Scientist: What catches my eye at this site is a tryptophan on a strand of the target, Golgi-associated plant pathogenesis-related protein 1, with a tyrosine, an arginine and a histidine close by. Here are the two chains we start from.
Target: MGKSASKQFADEVLRAHNDYRQKHGVPSLKLCKKLNREAQQYAEALASTKVLKHSPESSRGQYGENLAWASYDQPGKEVADRWYNEIKDYNFQHPGFTSGTGHFTAMVWKSTTKMGVGKASTSDGSSFVVARYLPAGNVVNQGFFEDNVLPPKK
Binder, a 66-residue minibinder: QRIIFDYSEGGLFLEFYDEEGELIRIRLPKYSYSEHSEVPIEELLKEAEIRIRRYLEEERRRRRRQ

Here is the predicted structure of the unmutated complex.
């Protein structure tokens, strides 16, 4: 993916994240050049092996990570919308980690301040997307979800 | 058929559009985070084909009863 197209994709994903974060009354994210570069490199690694797997660093909590594969080229807004839509399964009356809402909670995590995102396509038209968040969200210790995953305004 | 796999700490999900254009989401429990393994996309697609076919057949059957 060329530099202009990569920047355009990252900007599209960032804008969608920040539109959603505004609905939740949490500060906007900023793109981090290092996170972008590393997310792009990881997306390319996944595309070369065609294996869907979280990075070891994310598994150790160094950053949050959302992954997607699709059989087609994924627009950035579509990816963000799909991840955010997990909100329909999130219970704000009992905040906490639940299966099936991890993309959504990572996106709107109040204390996360930076993100990076990359996309890699394969020759068959499929695509991998990697989004990374710093500091990592989805901290399961008591009180963290309540403090960081706020209900939407109105 | 457009097919999507979304993967986070909450699990791995298959997503696809039904005949009415609604995005359907099915959890793939075999691939839980604690069982984190390298599974090729090709193998995930084989399982997805089975689950998508089963879902759409059930949806068609439900619609005929309405």
């Amino acid at each position: 993916m060329g530099k202009s197209a990569s920047k355009q994709f990252a900007d599209e994903v960032l804008r969608a994240h920040n539109d959603y974060r505004q609905k939740h009354g949490v500060p906007s994210l900023k793109l981090c050049k290092k996170l972008n570069r590393e997310a792009q490199q990881y997306a390319e690694a996944l595309a070369s092996t065609k294996v869907l797997k979280h990075s070891p660093e994310s598994s150790r909590g160094q950053y949050g990570e959302n992954l997607a594969w699709a059989s087609y080229d994924q627009p950035g807004k579509e990816v963000a919308d799909r991840w955010y839509n997990e909100i329909k399964d999130y219970n704000f009356q009992h905040p906490g980690f639940t299966s099936g809402t991890g993309h959504f909670t990572a996106m709107v995590w109040k204390s996360t301040t930076k993100m990076g995102v990359g996309k890699a396509s394969t020759s068959d038209g499929s695509s991998f997307v990697v989004a990374r968040y710093l500091p990592a969200g989805n901290v399961v210790n008591q009180g963290f979800f309540e403090d960081n995953v706020l209900p939407p305004k109105k | 058929q457009r097919i999507i796999f979304d993967y986070s700490e909450g699990g791995l999900f298959l997503e696809f559009y039904d005949e009415e254009g609604e995005l359907i989401r099915i959890r793939l429990p075999k691939y839980s985070y604690s069982e984190h393994s390298e599974v090729p996309i090709e193998e995930l697609l084989k399982e997805a084909e089975i689950r998508i076919r089963r879902y759409l057949e059930e949806e068609r059957r439900r619609r005929r009863r309405q």
That tryptophan is Trp69. How does the binder meet it?

Colleague: Mostly through its first strand and the loop before it. Binder residues Ile3, Phe5 and Tyr7 form backbone hydrogen bonds with target Ser71, Trp69 and Leu67, and the side chains of Ile3 and Phe5 lie against Trp69. Farther along, binder Asp6 forms a salt bridge with target Arg82, and the 8–10 loop sits near His103, Ser99 and Asn138. On the other side, Ile41 and Leu45 of the first helix also reach Trp69. Bear in mind that the structures and the binding effects are all computed, and any of them could be wrong.

Scientist: Then the starting design is the reference. The first mutation is I3V, in the loop before strand 1. Ile3 touches Trp69 and shares backbone hydrogen bonds with Ser71. Does trimming it matter?

Colleague: Hardly. The score puts the two level, so the reference stays. Val3 keeps the contact with Trp69 and the backbone bonds to Ser71. Both side chains are apolar and similar in shape, which probably explains the tie.

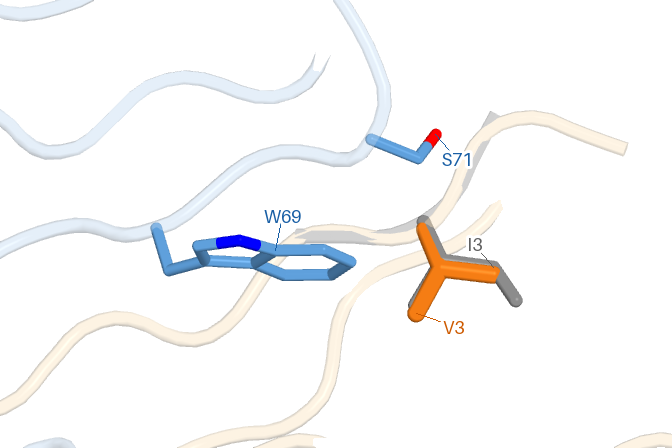
Close-up of I3V beside the target's Trp69 and Ser71, with the old side chain in gray, the new one in orange and the target's residues in blue. Here and below, any dashes link polar atoms that lie close in one sampled model; a bond that most other predictions lack is treated as absent in the text.

Scientist: The next design combines R2L, Y7T, E9V and L23W. In the reference, Arg2 lies on Tyr72, Glu9 on Asn138 and Leu23 on Arg82. Tyr7 nestles among Leu52, His54 and Leu67, with backbone bonds to Leu67, His54 and His103. What does the model make of all four?

Colleague: It is much less likely to bind, by the model. Leu2 and Trp23 keep their neighbors, and Thr7 still meets its three, though its backbone bond to His54 is gone. Val9 leaves Asn138 and only grazes His54 and Phe97. A likely factor is that valine cannot offer the polar, charged group that glutamate holds near Asn138, but four mutations together can't be ranked by blame.

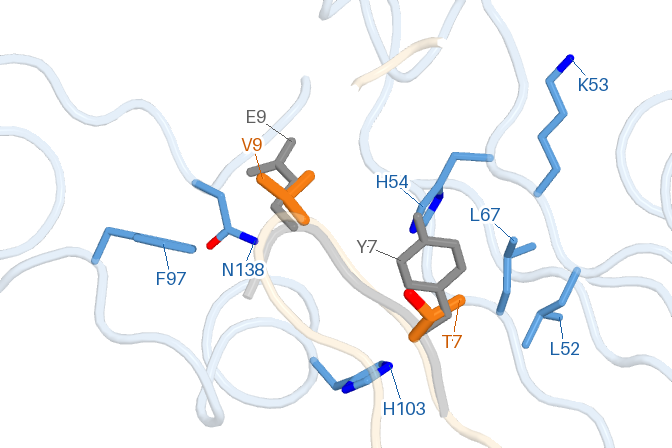
Close-up of Y7T and E9V near the target's Leu52, His54, Leu67, Phe97, His103 and Asn138.

Scientist: So the reference is still the starting design. Now Y7L alone, at that same strand position between Leu52, His54 and Leu67. Does the tyrosine's ring or hydroxyl matter there?

Colleague: Apparently little: the prediction shows no real change, and the reference stands. Leu7 touches the same three residues plus Lys53, and keeps its backbone bonds to Leu67 and His103 while losing the one to His54. Leucine is still large and apolar, which plausibly suits this patch.

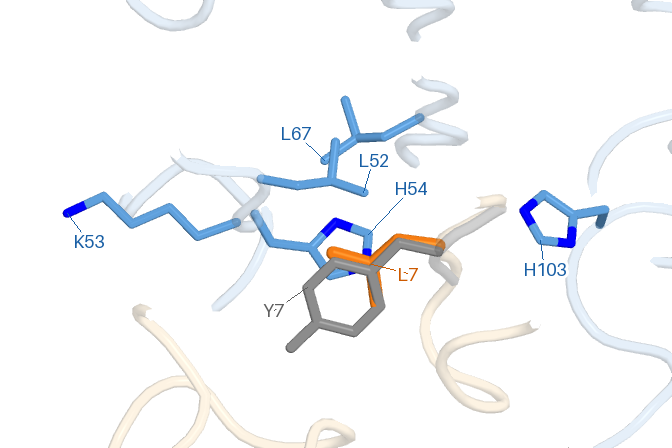
Close-up of Y7L near the target's Leu52, Lys53, His54, Leu67 and His103.

Scientist: The next mutation is S37A, in the loop leading to the first helix. Ser37 comes only marginally near target Leu52. Can such a peripheral residue count?

Colleague: By the model, yes. The design comes out ahead in the prediction, so S37A is carried forward. Yet Ala37 merely skims Leu52 and Lys53, and the contacts don't explain the gain.

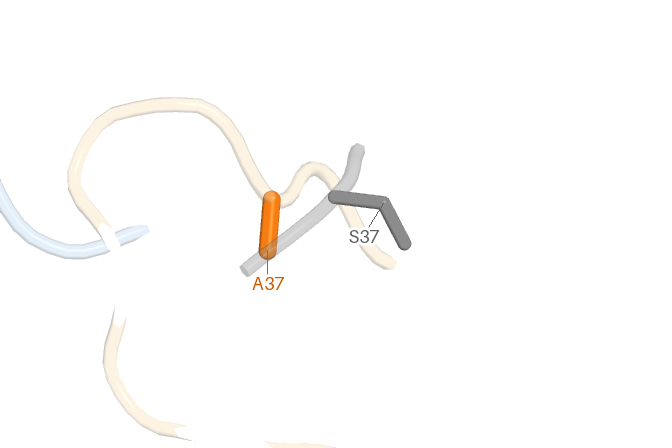
Close-up of S37A, where no target residue is close enough to be drawn.

Scientist: The reference now carries S37A. On it, consider F13L, in strand 2, where Phe13 rests on target Gly100. What happens with a smaller, non-aromatic side chain?

Colleague: The modelled interface deteriorates, and Phe13 stays. Leu13 touches Gly100 and also Glu86, but binder Arg25 loses its contact and salt bridge with Glu86, and Ser8 loses a side-chain hydrogen bond to His103. Losing that charge pairing may outweigh the new apolar contact.

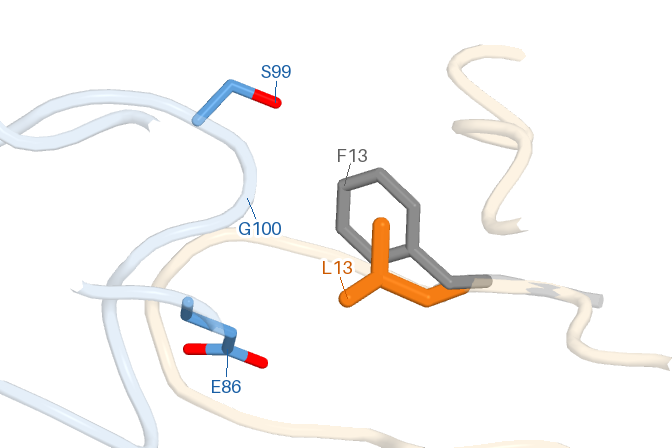
Close-up of F13L near the target's Glu86, Ser99 and Gly100.

Scientist: Then a combination: F5R, Y7N, E9V and A37L. Phe5 covers Trp69 and pairs with it through the backbone. Tyr7 sits among Leu52, His54 and Leu67, Glu9 contacts and hydrogen-bonds Asn138, and Ala37 is peripheral. Where does that land?

Colleague: Far behind the reference, which is unchanged. The model doesn't settle on a placement for this variant, so its new contacts can't be read. One plausible contributor is a charged arginine replacing an apolar ring over Trp69, though nothing here isolates it.

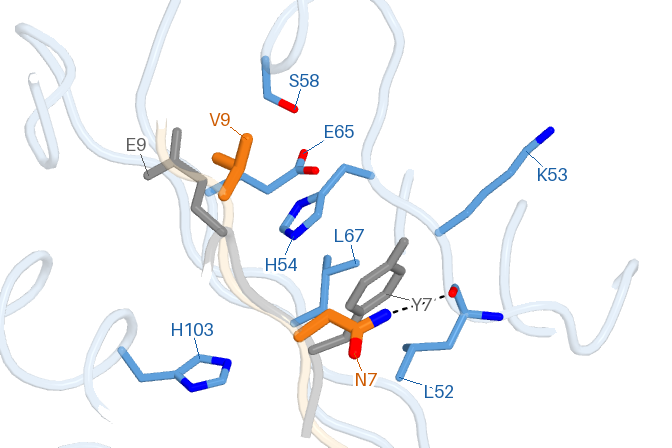
Close-up of Y7N and E9V near the target's Leu52, Lys53, His54, Ser58, Glu65, Leu67 and His103.

Scientist: Back to a single change: S8G, in the loop after strand 1. Ser8 lies against Gly102 and His103, and its side chain hydrogen-bonds His103. Is that side chain needed?

Colleague: The score barely distinguishes the two, so the serine is kept. Gly8 has only a backbone bond to His103, and Gly10 loses its backbone pairing with Gly100. Meanwhile Asp6 now reaches Trp83, and Glu9 reaches Phe97. Perhaps those contacts offset the missing hydroxyl.

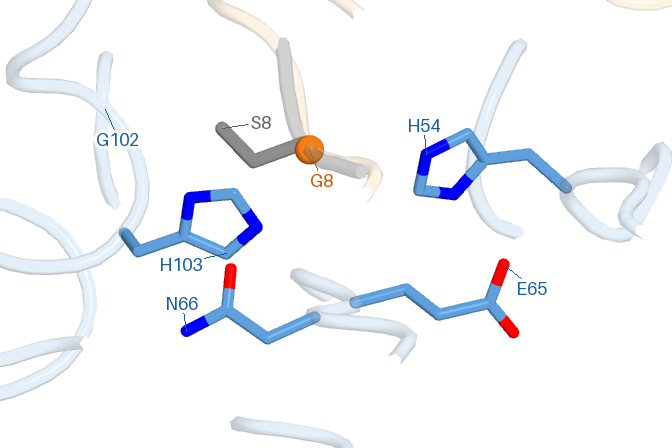
Close-up of S8G near the target's His54, Glu65, Asn66, Gly102 and His103.

Scientist: Next come R2Y, Y7I, S8T and V39I together. Arg2 lies on Tyr72; Tyr7 and Ser8 make the contacts we've covered; Val39, in the loop before the helix, pairs with Leu52 through its backbone. These look like modest swaps. Do they hold up?

Colleague: No, this design is strongly inferior by the score. Tyr2 still meets Tyr72, Ile7 still meets Leu52, His54 and Leu67, and Ile39 keeps its backbone pairing. Thr8 touches His103 but loses the side-chain hydrogen bonds and Gly102, and Gly10 loses its pairing with Gly100. Those lost polar contacts may contribute, but they seem too few to account for so large a drop.

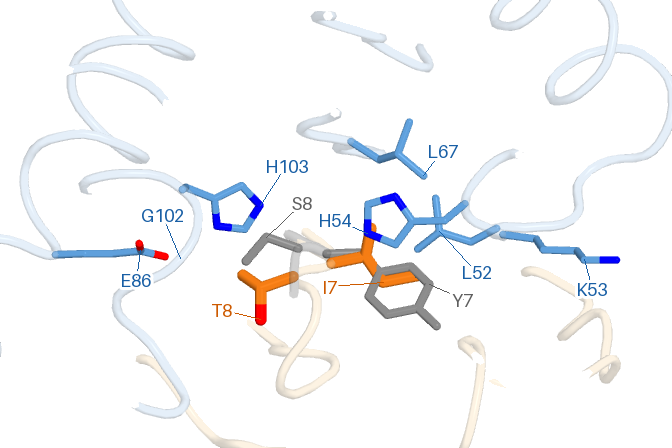
Close-up of Y7I and S8T near the target's Leu52, Lys53, His54, Leu67, Glu86, Gly102 and His103.

Scientist: With S37A still the only change carried, the next design has I3M, I4K, E9D and F13M. Ile3 is on Trp69, Ile4 on Tyr72 and Arg82, Glu9 on Asn138 and Phe13 on Gly100. What then?

Colleague: Affinity is expected to fall sharply, and the reference holds. The predicted pose is too uncertain to say what the new residues touch. I4K would bring a positive charge toward target Arg82, a likely repulsion, but the other three mutations could matter as much.

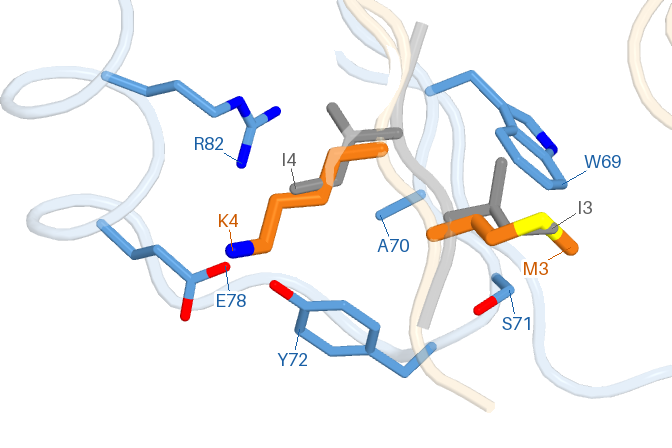
Close-up of I4K and I3M near the target's Trp69, Ala70, Ser71, Tyr72, Glu78 and Arg82.

Scientist: What about aromatics at those positions? This design has I3F, I4Y, G10A and E35K. Gly10 bonds through its backbone to Ser99 and Gly100, and Glu35, in the loop before the helix, contacts Ser59 and forms a salt bridge with Arg60.

Colleague: Again the model rates it much less likely to bind. No trustworthy arrangement emerges, so there are no new contacts to cite. E35K puts a positive charge where a negative one faces Arg60, which probably doesn't help. The aromatics themselves remain untested on their own.

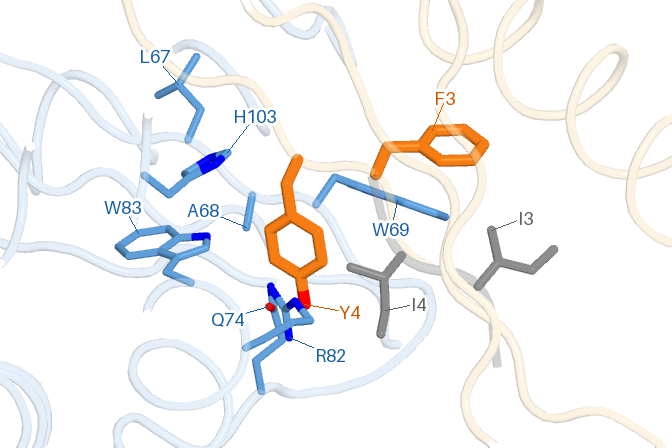
Close-up of I4Y and I3F, laid onto the earlier design's pose, near the target's Leu67, Ala68, Trp69, Gln74, Arg82, Trp83 and His103.

Scientist: Another set of four: R2P, E15N, V39Y and L45E. Arg2 touches Tyr72, Glu15 in strand 2 touches Arg82, Val39 pairs with Leu52 through its backbone, and Leu45 in the helix lies on Trp69. Swapping that leucine for a glutamate looks bold. How does it score?

Colleague: It is superior by the score, and all four mutations join S37A in the reference. Each new residue keeps its predecessor's contact: Pro2 with Tyr72, Asn15 with Arg82, Tyr39 with Leu52, Glu45 with Trp69. Ile4 also reaches Ala70, and Asp6 reaches Trp83. Those extra contacts may help, but no single mutation can claim the gain.

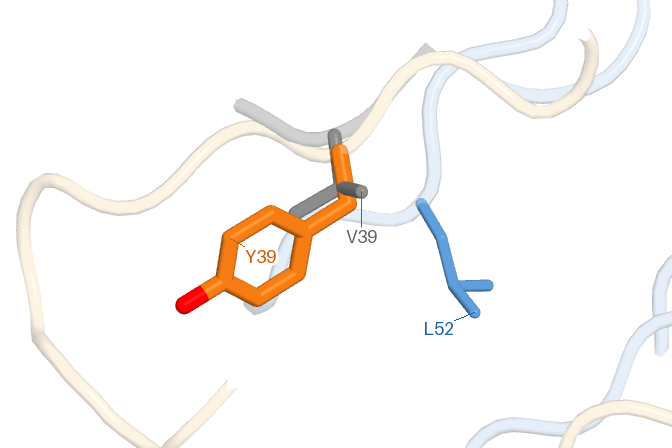
Close-up of V39Y near the target's Leu52.

Scientist: On that five-mutation reference, try E35D. Glu35 now only brushes Ser59. Does one carbon less make a difference?

Colleague: It does in the prediction, which puts the variant behind, so Glu35 stays. Asp35 just skims Lys53 and Ser59. The charge is unchanged and the side chain shorter, but contacts this slight don't really explain the loss.

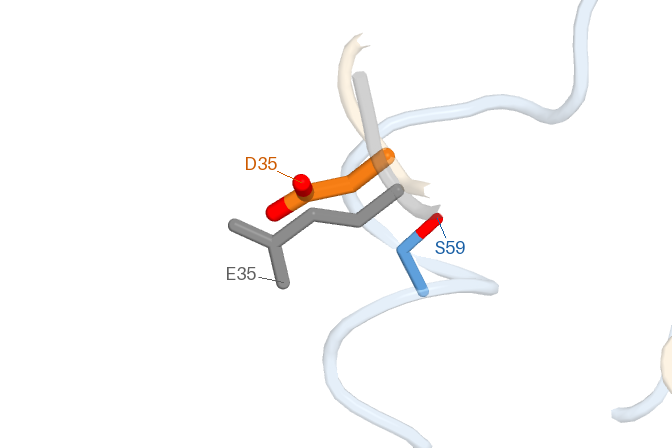
Close-up of E35D near the target's Ser59.

Scientist: Now F5Q by itself, at the strand position over Trp69. The backbone could still pair there. Is that enough?

Colleague: Not by this model: the predicted affinity drops heavily, and Phe5 remains. The pose is unreliable, so I can't say whether the pairing survives. Glutamine is polar and lacks an aromatic ring, a likely poor match for Trp69.

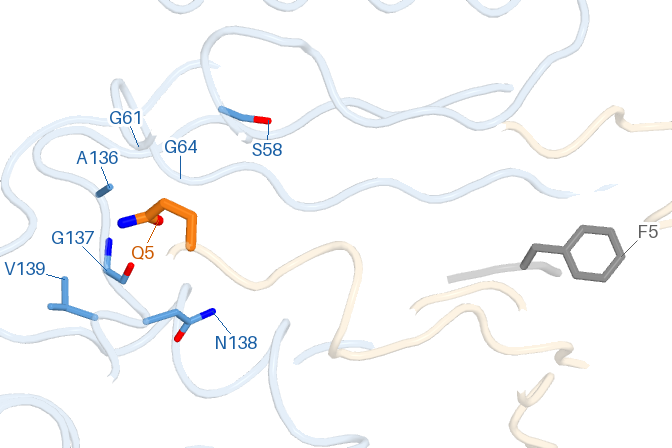
Close-up of F5Q, laid onto the earlier design's pose, near the target's Ser58, Gly61, Gly64, Ala136, Gly137, Asn138 and Val139.

Scientist: The next design has I4L, Y7R, S8G and L44I. Ile4 touches Ala70, Tyr72 and Arg82. Tyr7 and Ser8 have their usual partners, and Leu44 in the helix grazes Leu52. Does arginine work at position 7?

Colleague: This combination comes out well behind in the prediction. Leu4 holds its three neighbors, and Arg7 still lies along Leu52, His54 and Leu67, with its side chain bonding to the backbone of Leu52. But Gly8 lacks serine's side-chain bonds to His103, Gly10 loses its pairing with Gly100, and Arg25 loses its bond to that glycine's backbone. The lost polar contacts probably matter, but arginine can't be judged separately.

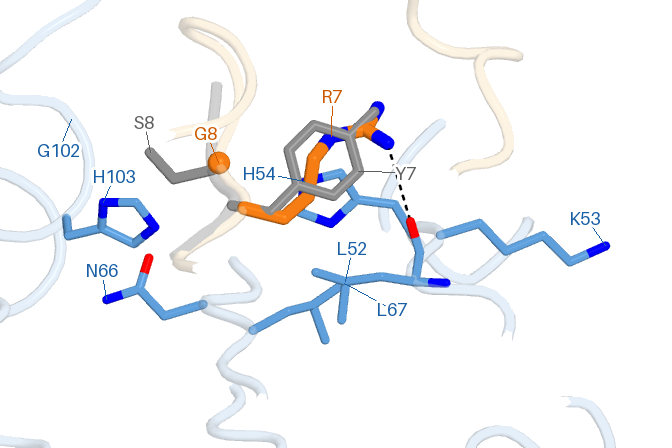
Close-up of Y7R and S8G near the target's Leu52, Lys53, His54, Asn66, Leu67, Gly102 and His103.

Scientist: Then D6Y alone. In strand 1, Asp6 has its salt bridge with Arg82 and a hydrogen bond to Trp83. Might a tyrosine stack there instead?

Colleague: The modelled interface deteriorates badly, and the aspartate is retained. No dependable pose comes with it, so any stacking is guesswork. What is certain is that tyrosine lacks the negative charge that pairs with Arg82, the likeliest reason for the drop.

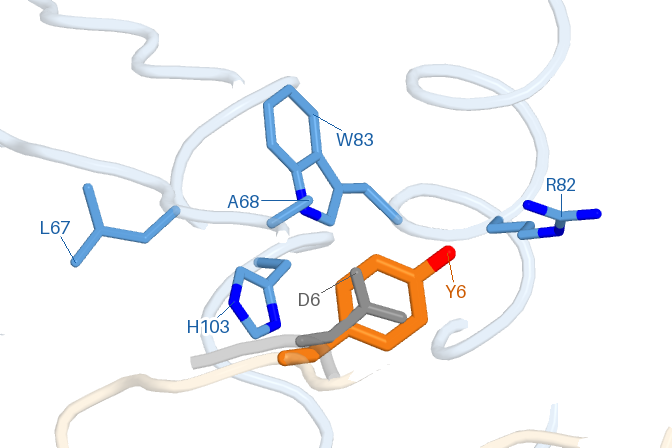
Close-up of D6Y near the target's Leu67, Ala68, Arg82, Trp83 and His103.

Scientist: Next, I3N, F5M, Y39S and I41Y, with the same reference. Ile3 and Phe5 cover Trp69, Tyr39 pairs with Leu52 through its backbone, and Ile41 in the helix contacts Lys50, Trp69 and Phe128. What does the model say?

Colleague: Much less likely to bind. The placement is too doubtful to read contacts from. I3N puts a polar side chain against Trp69, a plausible weakness, but three other mutations share the result.

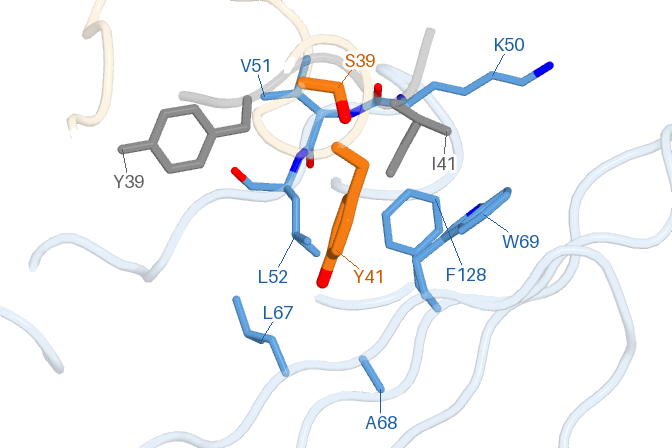
Close-up of I41Y and Y39S, laid onto the earlier design's pose, near the target's Lys50, Val51, Leu52, Leu67, Ala68, Trp69 and Phe128.

Scientist: If position 5 wants a ring, F5H keeps one. Phe5 still covers Trp69 and pairs with it. Is histidine close enough?

Colleague: The prediction says no, by a wide margin. Yet His5 keeps both the contact with Trp69 and the backbone pairing. Elsewhere, Ser8 loses its bond to the backbone of His103 and Asn15 its contact with Arg82, while Glu9 gains Phe97. Histidine's ring is more polar than phenylalanine's, which may make it a poorer cover for Trp69.

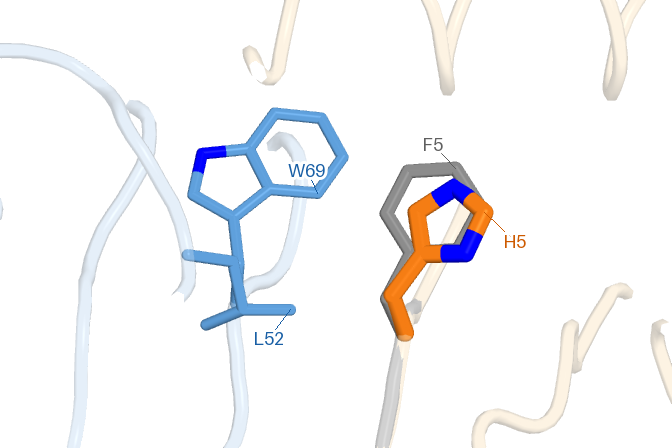
Close-up of F5H near the target's Leu52 and Trp69.

Scientist: F13L returns, this time on the reference with R2P, E15N, S37A, V39Y and L45E. Phe13 is on Gly100 as before. Does the new background change the answer?

Colleague: It does: F13L is now expected to enhance affinity, and it joins the reference. Leu13 again touches Glu86 and Gly100, but this time Arg25 stays against Glu86 and its side chain bonds to the backbone of Asn85. Asp6 also reaches His103, and Arg27 reaches Gly100. Keeping Arg25 near an acidic residue may be the difference, though which earlier mutation allows it is unknown.

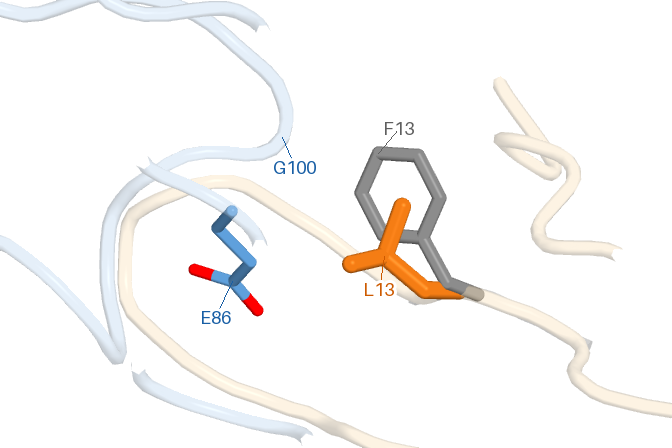
Close-up of F13L near the target's Glu86 and Gly100.

Scientist: With F13L included, the next design is I4A, Y7H, E9M and R25E. Ile4 touches Ala70, Tyr72 and Arg82; Tyr7 touches Leu52, Lys53, His54 and Leu67; Glu9 bonds to Asn138. Arg25, in strand 3, contacts Glu86 and forms a salt bridge with Asp89. What follows?

Colleague: A steep predicted loss, so the reference is unchanged. The model gives no firm pose. R25E would set a negative charge near Glu86 and Asp89, where repulsion is likely, but the other three mutations cloud the verdict.

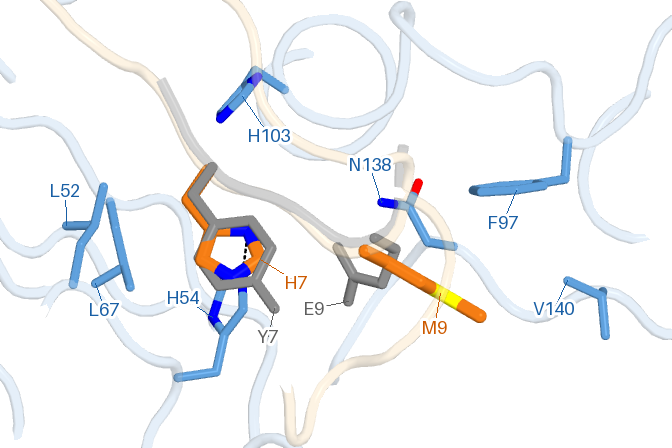
Close-up of Y7H and E9M near the target's Leu52, His54, Leu67, Phe97, His103, Asn138 and Val140.

Scientist: So which design finishes as the best?

Colleague: The one carrying R2P, F13L, E15N, S37A, V39Y and L45E. By the score it is far superior to the starting design, with a confident predicted interface.
Final binder: QPIIFDYSEGGLLLNFYDEEGELIRIRLPKYSYSEHAEYPIEELEKEAEIRIRRYLEEERRRRRRQ

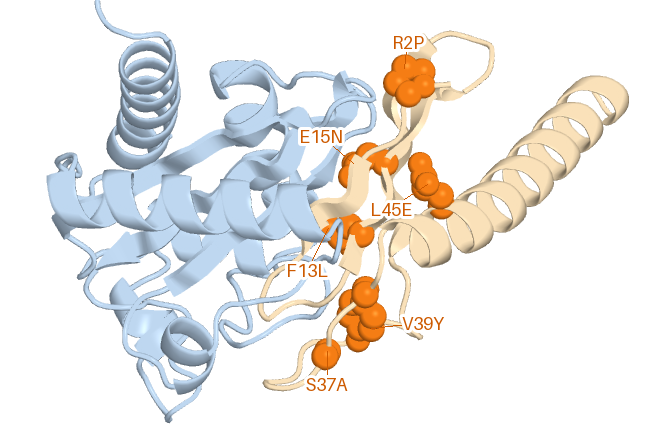
The whole final complex, with the target in pale blue, the binder in pale orange and the side chains that differ from the start as orange spheres.

Scientist: What, then, does this target want from a binder?

Colleague: The predictions favor a strand that pairs with the target's Leu67–Ser71 stretch and covers Trp69 with apolar side chains. Position 5 is the strictest: phenylalanine is favored, and glutamine and histidine each fail alone, so matching contacts isn't enough. Position 3 accepts isoleucine or valine. Position 7 accepts tyrosine or leucine among Leu52, His54 and Leu67; other choices there were seen only in losing combinations.

Scientist: And the charged positions?

Colleague: Keep an acid at position 6 for Arg82, since tyrosine there is predicted to be costly. Keep glutamate at 35, where even aspartate scores lower. An arginine at 25 suits the acidic Glu86 and Asp89, and a glutamate at 9 suits Asn138, though their replacements were tried only in groups. Serine at 8 bonds with His103, but glycine alone scores about the same.

Scientist: What should a designer avoid?

Colleague: Polar replacements for Phe5, and losing the negative charge that faces Arg82. Be wary, too, of changing several contact residues at once: most such sets score far worse, and they don't show which change is at fault. Finally, retest a rejected mutation when its surroundings change. Leucine at 13 is unfavorable in one background and favorable in another, so its value depends on its neighbors.